The binder in this note, a nanobody, covers a mostly helical surface and its adjoining loops on a GHKL domain-containing protein from Clostridium. All structures are modelled, and every outcome comes from a computed assessment of the interface, not from measured binding.

Target sequence, possibly a single domain: MIETMSDDLRRFKHDYANVLHILESYIESNDIKGLKTFYKNELQPDSEKIINKNRSLYLLKNIKINSLKGLISSKIYSANSNNINTYIEVYDDIHELSINEIDICRIVGILLDNAIEAAVLCDKKVIRLAIIKKENYTSFIIRNICRKNTPPIHKMYEDGFSTKGYGRGIGLNTVRKIINEKYAKNVFLHTKVKDYIFKQELVIKDLN

Starting nanobody: EVQLVESGGGLVQAGGSLRLSCVASGITYDLIIAAWYRQPPGNERDWVATIRLSGTEYADSVKGRFTVSRDNAKNTLYLQMNSLEPEDTATYYCWDLVRKIWGQGTLVTVSS

Predicted complex (target, then binder):
């Protein structure tokens, strides 16, 4: 988990640094036409999407647990780079959770990975993440949306040969093991599927 | 332009090992769902292994002998092949399932 999070952070910094170097190259060569083309084709595929993504990333500042913020930011970046529209709702400051920092990162990471894997196979690629703080608990709500007409997973694989096990949310066994072994009294995972919305709600109750 | 390039194939004796690499161009994205396939001479492509964000799966014929891994920093997918047998002789391809892009393939020949 820690090594994986370090790799994710390094990738984010690398991608940002690459963009800056590319912009600098255009600026140093006085190539305004090339800069406009790069901006329109690589940085601004849609001005509304860029504005919405910036607002979404800004709300992540409210996650005051740095490792968790870094993990979620990395996953959102990965989702966006695969044309998934992500919506973030974190309006309260999240300072402490009654769960080990490594374990919350592992659990939330698995839930986001499952959402990303499902969303990339859908015609409409959407993920919503909400973190809701209440008096005695905090909820992480992760939703992905698939349209009614989306082909079954095995049909999407016809050209690439599909096998059993694909798309079943393999990491959920790991999440259940962590919860049952270490957090059975205060951490709960609820799964609901309704109207083409897959919803995972992770509830973390405060411990006195 | 997104391309997948396999390497590491060659001639190896039965019982030997090889490590294949698949390098993805376009470092601005992750391979979300990718796979290894192989095409034995004169036959159809057969699935070998799939790697996702959440884990890996293997065809029964290679379980315990082959391992898929990846290095996200290098955008590289690996296939470690151990205890190779003559029936493992094939052209090995990597496949980006999301983008439906095949690599060009790398030939593995296992001599008895």
């Amino acid at each position: 988990m820690i090594e994986t999070m370090s790799d994710d952070l390094r990738r984010f910094k690398h991608d940002y640094a690459n963009v800056l170097h590319i912009l600098e190259s255009y600026i140093e060569s006085n190539d305004i036409k090339g800069l406009k083309t790069f901006y329109k084709n690589e940085l601004q595929p849609d001005s509304e999407k860029i504005i919405n993504k910036n607002r979404s990333l800004y709300l992540l500042k409210n996650i005051k647990i740095n490792s968790l913020k870094g993990l979620i930011s990395s996953k959102i970046y990965s989702a966006n780079s695969n044309n998934i529209n992500t919506y973030i709702e974190v309006y309260d400051d999240i300072h402490e959770l009654s769960i080990n920092e490594i374990d919350i990162c592992r659990i939330v990471g698995i839930l986001l990975d499952n959402a990303i894997e499902a969303a990339v196979l859908c015609d409409k690629k959407v993920i919503r993440l909400a973190i809701i703080k209440k008096e005695n608990y905090t909820s992480f709500i992760i939703r992905n949306i698939c349209r009614k007409n989306t082909p079954p997973i095995h049909k999407m694989y016809e050209d690439g040969f599909s096998t059993k096990g694909y798309g079943r949310g393999i990491g959920l066994n790991t999440v259940r093991k962590i919860i049952n072994e270490k957090y059975a009294k205060n951490v709960f995972l609820h799964t609901k599927v309704k109207d083409y919305i897959f919803k995972q709600e992770l509830v973390i109750k405060d411990l006195n | 332009e997104v391309q997948l390039v396999e390497s590491g194939g060659g001639l190896v004796q039965a019982g030997g090992s090889l490590r294949l690499s698949c390098v993805a161009s376009g470092i601005t994205y992750d391979l979300i769902i990718a796979a290894w396939y192989r095409q034995p001479p004169g036959n159809e492509r057969d699935w070998v292994a799939t790697i996702r964000l959440s884990g890996t799966e293997y065809a029964d014929s290679v379980k315990g002998r082959f391992t898929v891994s990846r290095d996200n920093a290098k955008n590289t997918l690996y296939l470690q092949m151990n205890s190779l047998e003559p029936e493992d002789t094939a052209t090995y391809y990597c496949w980006d399932l999301v983008r439906k892009i095949w690599g060009q393939g790398t030939l593995v020949t296992v001599s008895s």

Residues are numbered sequentially along each chain, not by an antibody scheme. Edits are always to the binder, and each round is compared with the current lead, initially the starting nanobody, which has no reliable pose.

Round 1 introduces S54L+V98P, and the variant is predicted to bind more tightly. A defined pose emerges. In CDR2, L54 lies against target I110, D113, N114 and E117, and its backbone hydrogen-bonds to E117. In CDR3, P98 rests on target V120 and L121. Both plausibly add nonpolar contact, though their contributions cannot be separated. The variant becomes the current lead.

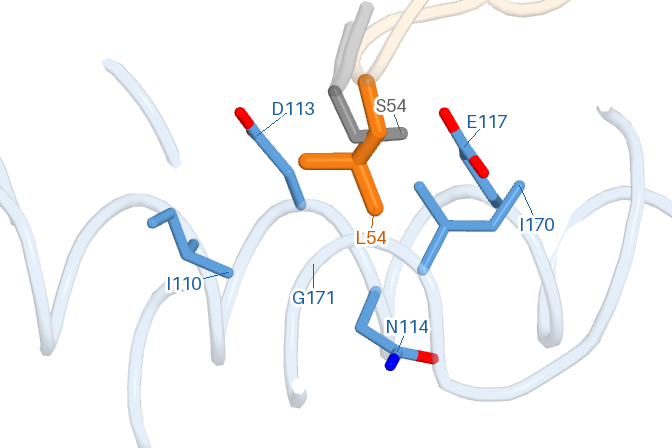
S54L beside target I110, D113, N114 and E117, with the old side chain gray, the new one orange and target residues blue. The close-ups each come from a single predicted structure, whose polar contacts are dashed; the description keeps to bonds found in a majority of the models.

With D30V+I32L in round 2, predicted binding is far weaker, and no reliable pose remains. In the lead's CDR1, D30 hydrogen-bonds to target S78 and, through its backbone, to N82, while I32 nestles against N82, I116, E117 and V120. Valine cannot form a side-chain hydrogen bond and leucine branches differently from isoleucine, so either edit could be responsible.

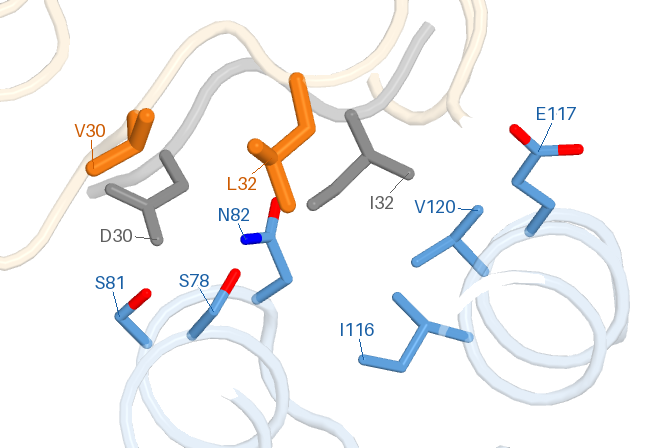
D30V+I32L laid onto the earlier design's pose, with target S78, N82, I116, E117 and V120.

Round 3 tests R99S, which is predicted to bind much more weakly. R99 in CDR3 hydrogen-bonds to target N82, whereas the serine variant has no dependable pose. Serine is polar but probably too short to reach that partner.

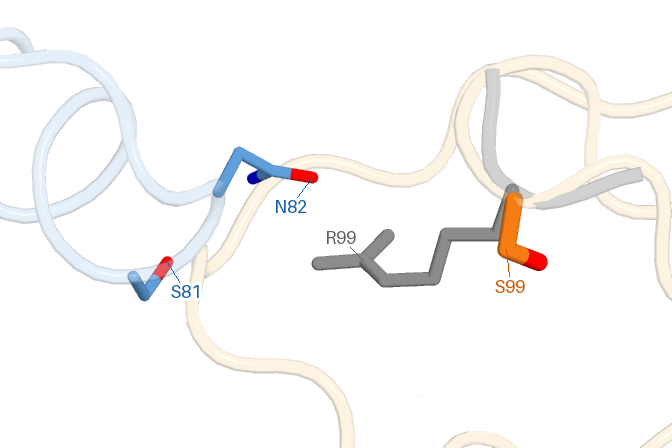
R99S laid onto the earlier design's pose, with target S81 and N82.

T28I, in round 4, leaves predicted binding about the same. T28 in CDR1 only grazes target Y77 and S81, and I28 finds no consistent partner. The pose shifts, and framework Y37 loses contact with target G160. These contacts seem to matter little, and the lead keeps T28.

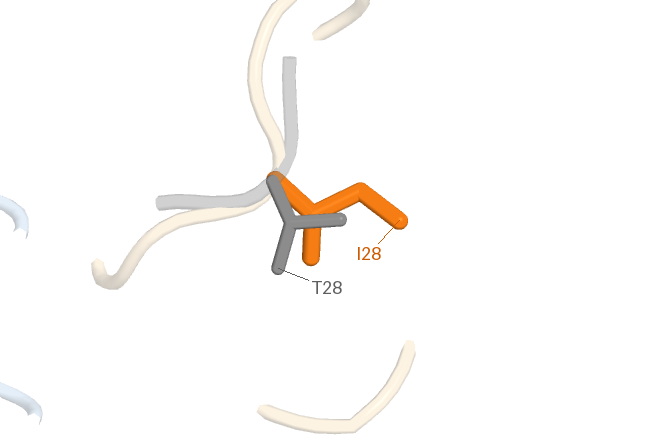
T28I with the old binder laid onto the new pose and no target residue close enough to draw.

Round 5 combines I33V+R52P, and the result is predicted to bind far more weakly, with no trustworthy pose. In the lead, I33 in CDR1 contacts target L121, and R52 in CDR2 lies along target E117 and forms a salt bridge with it. Valine shortens the first side chain, while proline removes the charge and constrains the backbone. Either or both may do the damage.

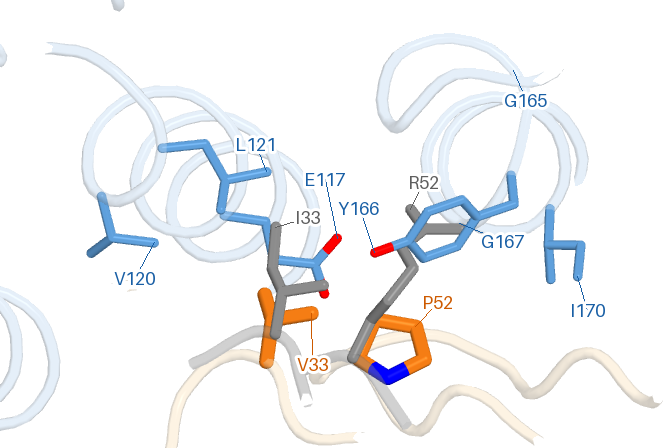
I33V+R52P with target E117, V120, L121 and I170.

In round 6, Y29G is predicted to tighten binding. Y29 in CDR1 rests on target S81, whereas G29 only brushes S81 and N82. Reduced contact does not itself explain the gain, but glycine may relieve crowding or let the loop settle more comfortably. Y29G is carried forward.

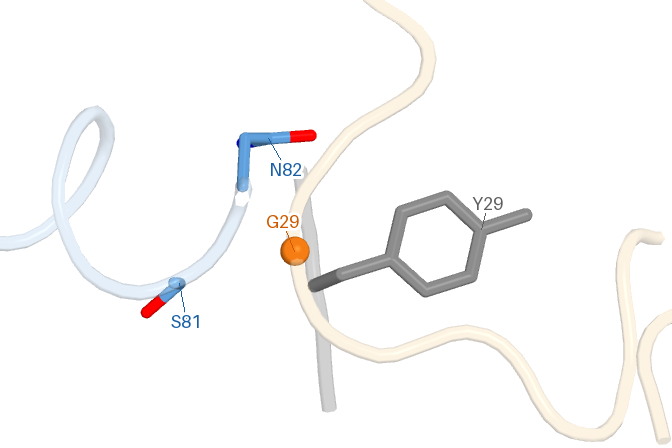
Y29G beside target S81 and N82.

Round 7 brings D30S+I33M, for which much weaker binding is predicted. The model no longer places the binder reliably. As before, D30 in the lead bonds to target S78 and N82, and I33 meets L121. Serine lacks the charge and reach of aspartate, and methionine is more flexible than isoleucine, but neither edit is tested alone.

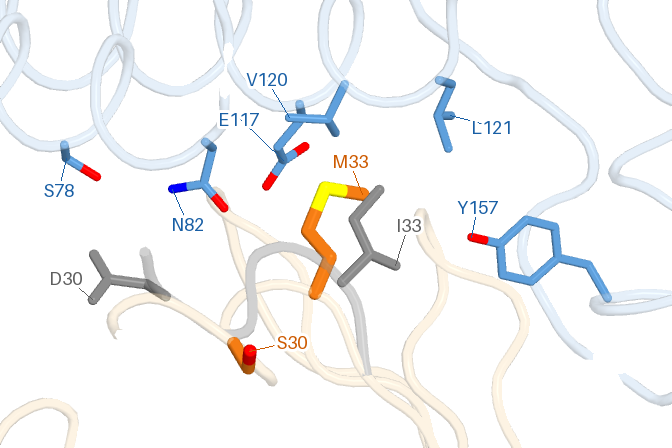
D30S+I33M laid onto the earlier design's pose, with target S78, N82 and L121.

The round 8 variant, L54F+E57H, is predicted to bind far more weakly. F54 keeps leucine's contacts with target I110 and G171 and adds I170 and T174, but loses D113, N114 and E117, including the backbone hydrogen bond. Also in CDR2, E57 skims target S162, while H57 has no stable contact. Binder I33 gains contact with E117. The ring may fit poorly where leucine sits, although E57H could contribute.

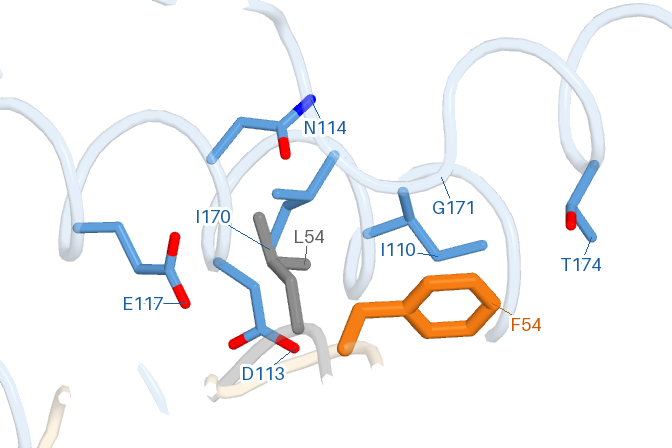
L54F among target I110, D113, N114, E117, I170, G171 and T174.

For I27R in round 9, the prediction is far weaker binding and no reliable pose. I27 in CDR1 has no persistent target contact, so the interface offers no direct explanation. Replacing a nonpolar side chain with a long, charged one may disturb the loop itself.

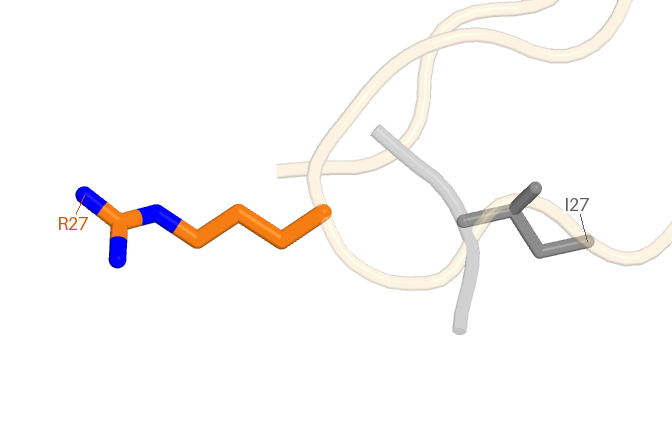
I27R laid onto the earlier design's pose, with no target residue close enough to draw.

Round 10 makes L97E, which is predicted to bind more tightly. L97 in CDR3 contacts target L121 and Y157, whereas E97 lies against P152. The pose shifts: binder T28 now hydrogen-bonds to the backbone of target S81, I33 reaches E117, and E57 meets G167. No salt bridge appears for E97, so the benefit may come from this reseating. The variant becomes the current lead.

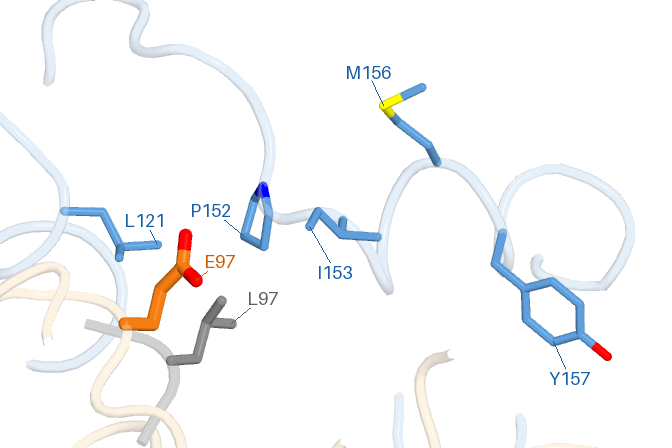
L97E with target L121, P152 and Y157.

Round 11 pairs I27R+L31F, with essentially no change in predicted binding. Neither CDR1 position contacts the target consistently, before or after. In a shifted pose, binder E57 gains a hydrogen bond to target S162 while T28 loses its bond to S81, changes that may roughly cancel. The lead is retained.

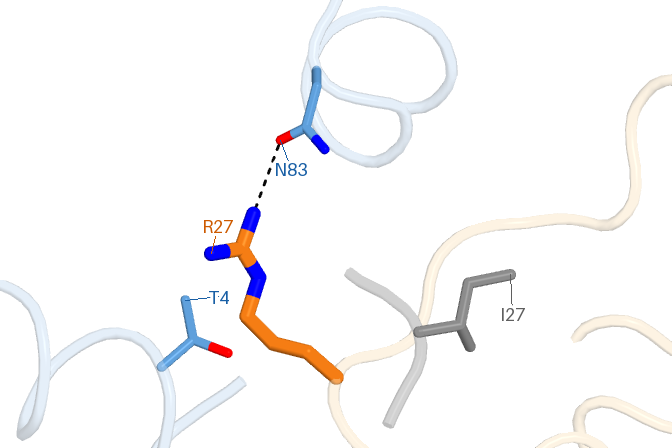
I27R with the old binder laid onto the new pose, showing target T4 and N83.

In round 12, I27R alone on the current lead is predicted to bind more weakly. R27 again finds no partner, and the pose moves, separating binder T28 from target S81 and E57 from G167. The cost of arginine thus appears indirect and dependent on context. Comparison with round 11 suggests that L31F offsets it.

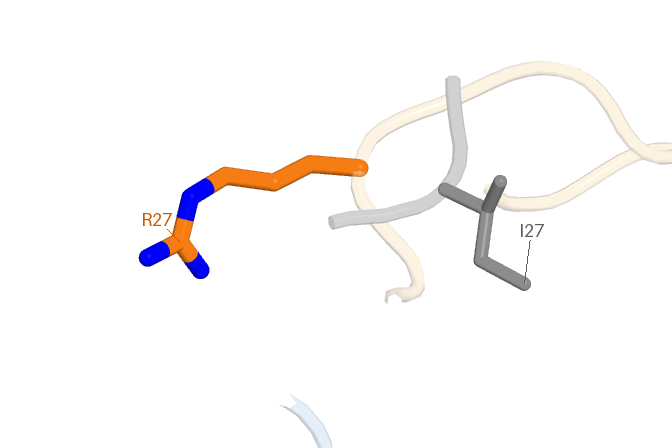
I27R, with no target residue close enough to draw.

I32T follows in round 13 and is predicted to weaken binding greatly. I32 fits against target N82, I116, E117 and V120, but the smaller, polar threonine only grazes N82 and V120. As the pose shifts, binder T28 and R99 lose their hydrogen bonds and E57 moves from target G167 to I170. A new bond from R52 to the G167 backbone evidently does not compensate. This site seems to need isoleucine's nonpolar bulk.

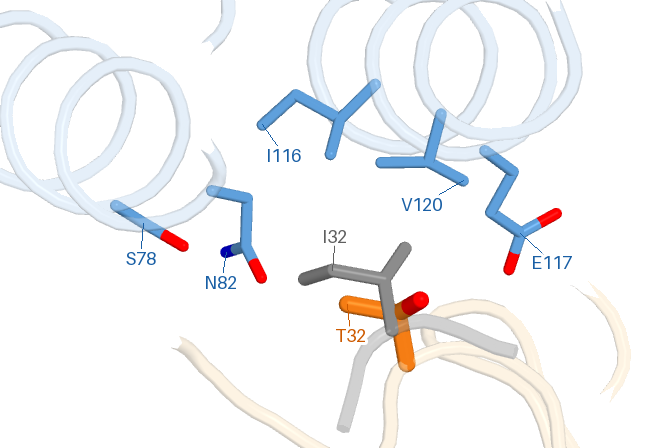
I32T beside target N82, I116, E117 and V120.

Round 14 tries R52K+L53Y, and the pair is predicted to bind more weakly. K52 still lies along target E117, without arginine's closeness to the like-charged R168. Y53, also in CDR2, keeps leucine's contacts with D113, I116 and E117 and its backbone bond to E117, and adds a hydrogen bond to S78. These apparently favorable changes do not explain the loss, which cannot be assigned to either edit.

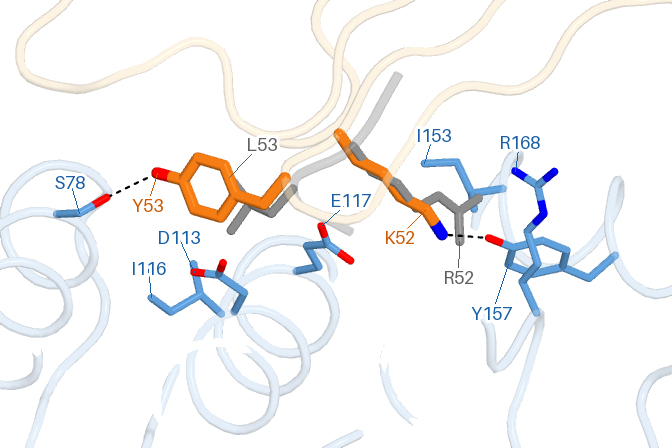
R52K+L53Y with target S78, D113, I116, E117 and R168.

With L54F alone in round 15, the nanobody is predicted to bind much more weakly. L54 sits against target I110, D113, N114 and E117 with a backbone bond to E117, whereas the phenylalanine variant has no dependable pose. Together with round 8, this suggests that the site suits a branched aliphatic side chain better than a large, rigid ring.

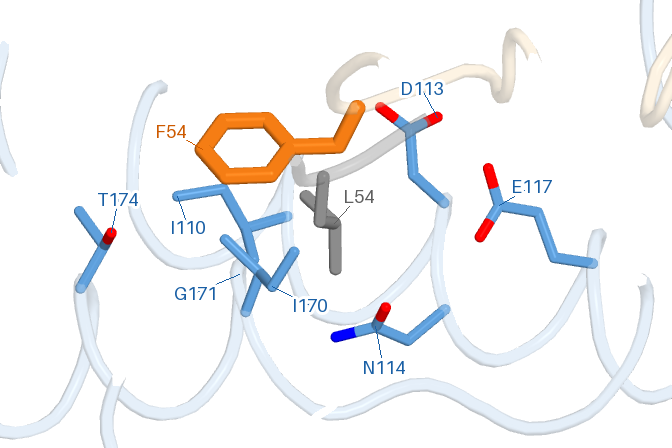
L54F among target I110, D113, N114, E117, I170, G171 and T174.

The best design overall carries Y29G+S54L+L97E+V98P. It is predicted to bind far more tightly than the starting nanobody, although its interface is modelled with only moderate confidence.

Final nanobody: EVQLVESGGGLVQAGGSLRLSCVASGITGDLIIAAWYRQPPGNERDWVATIRLLGTEYADSVKGRFTVSRDNAKNTLYLQMNSLEPEDTATYYCWDEPRKIWGQGTLVTVSS

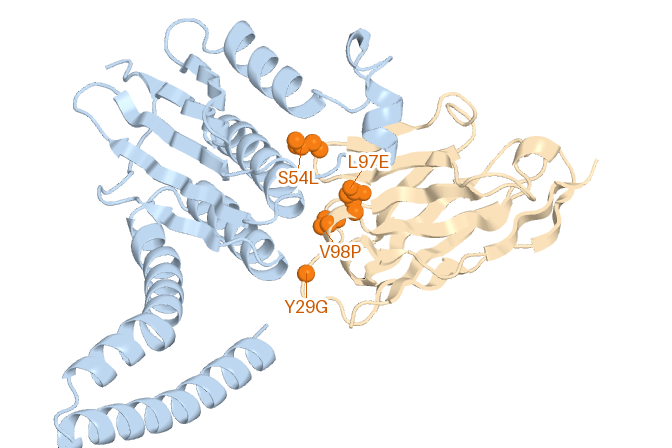
The final complex, with the target pale blue, the binder pale orange and side chains that differ from the start as orange spheres.

The predictions favor a binder that covers the target's helical stretch from I110 to L121 with aliphatic side chains. Binder I32, I33, L53 and L54 surround target E117, the backbones of L53 and L54 hydrogen-bond to it, R52 lies alongside, and P98 covers V120. The neighboring target S81 and N82 take hydrogen bonds from binder T28 and R99, and position 99 appears to need a long polar side chain. At the edges, framework W47 meets target H154, and E57 meets Y166 and G167. The models prefer glycine to tyrosine at binder position 29 and glutamate to leucine at 97. They disfavor phenylalanine at 54, threonine at 32, serine at 99 and arginine on its own at 27. D30, I33, R52 and L53 are best retained, with the caveat that they are changed only in paired edits.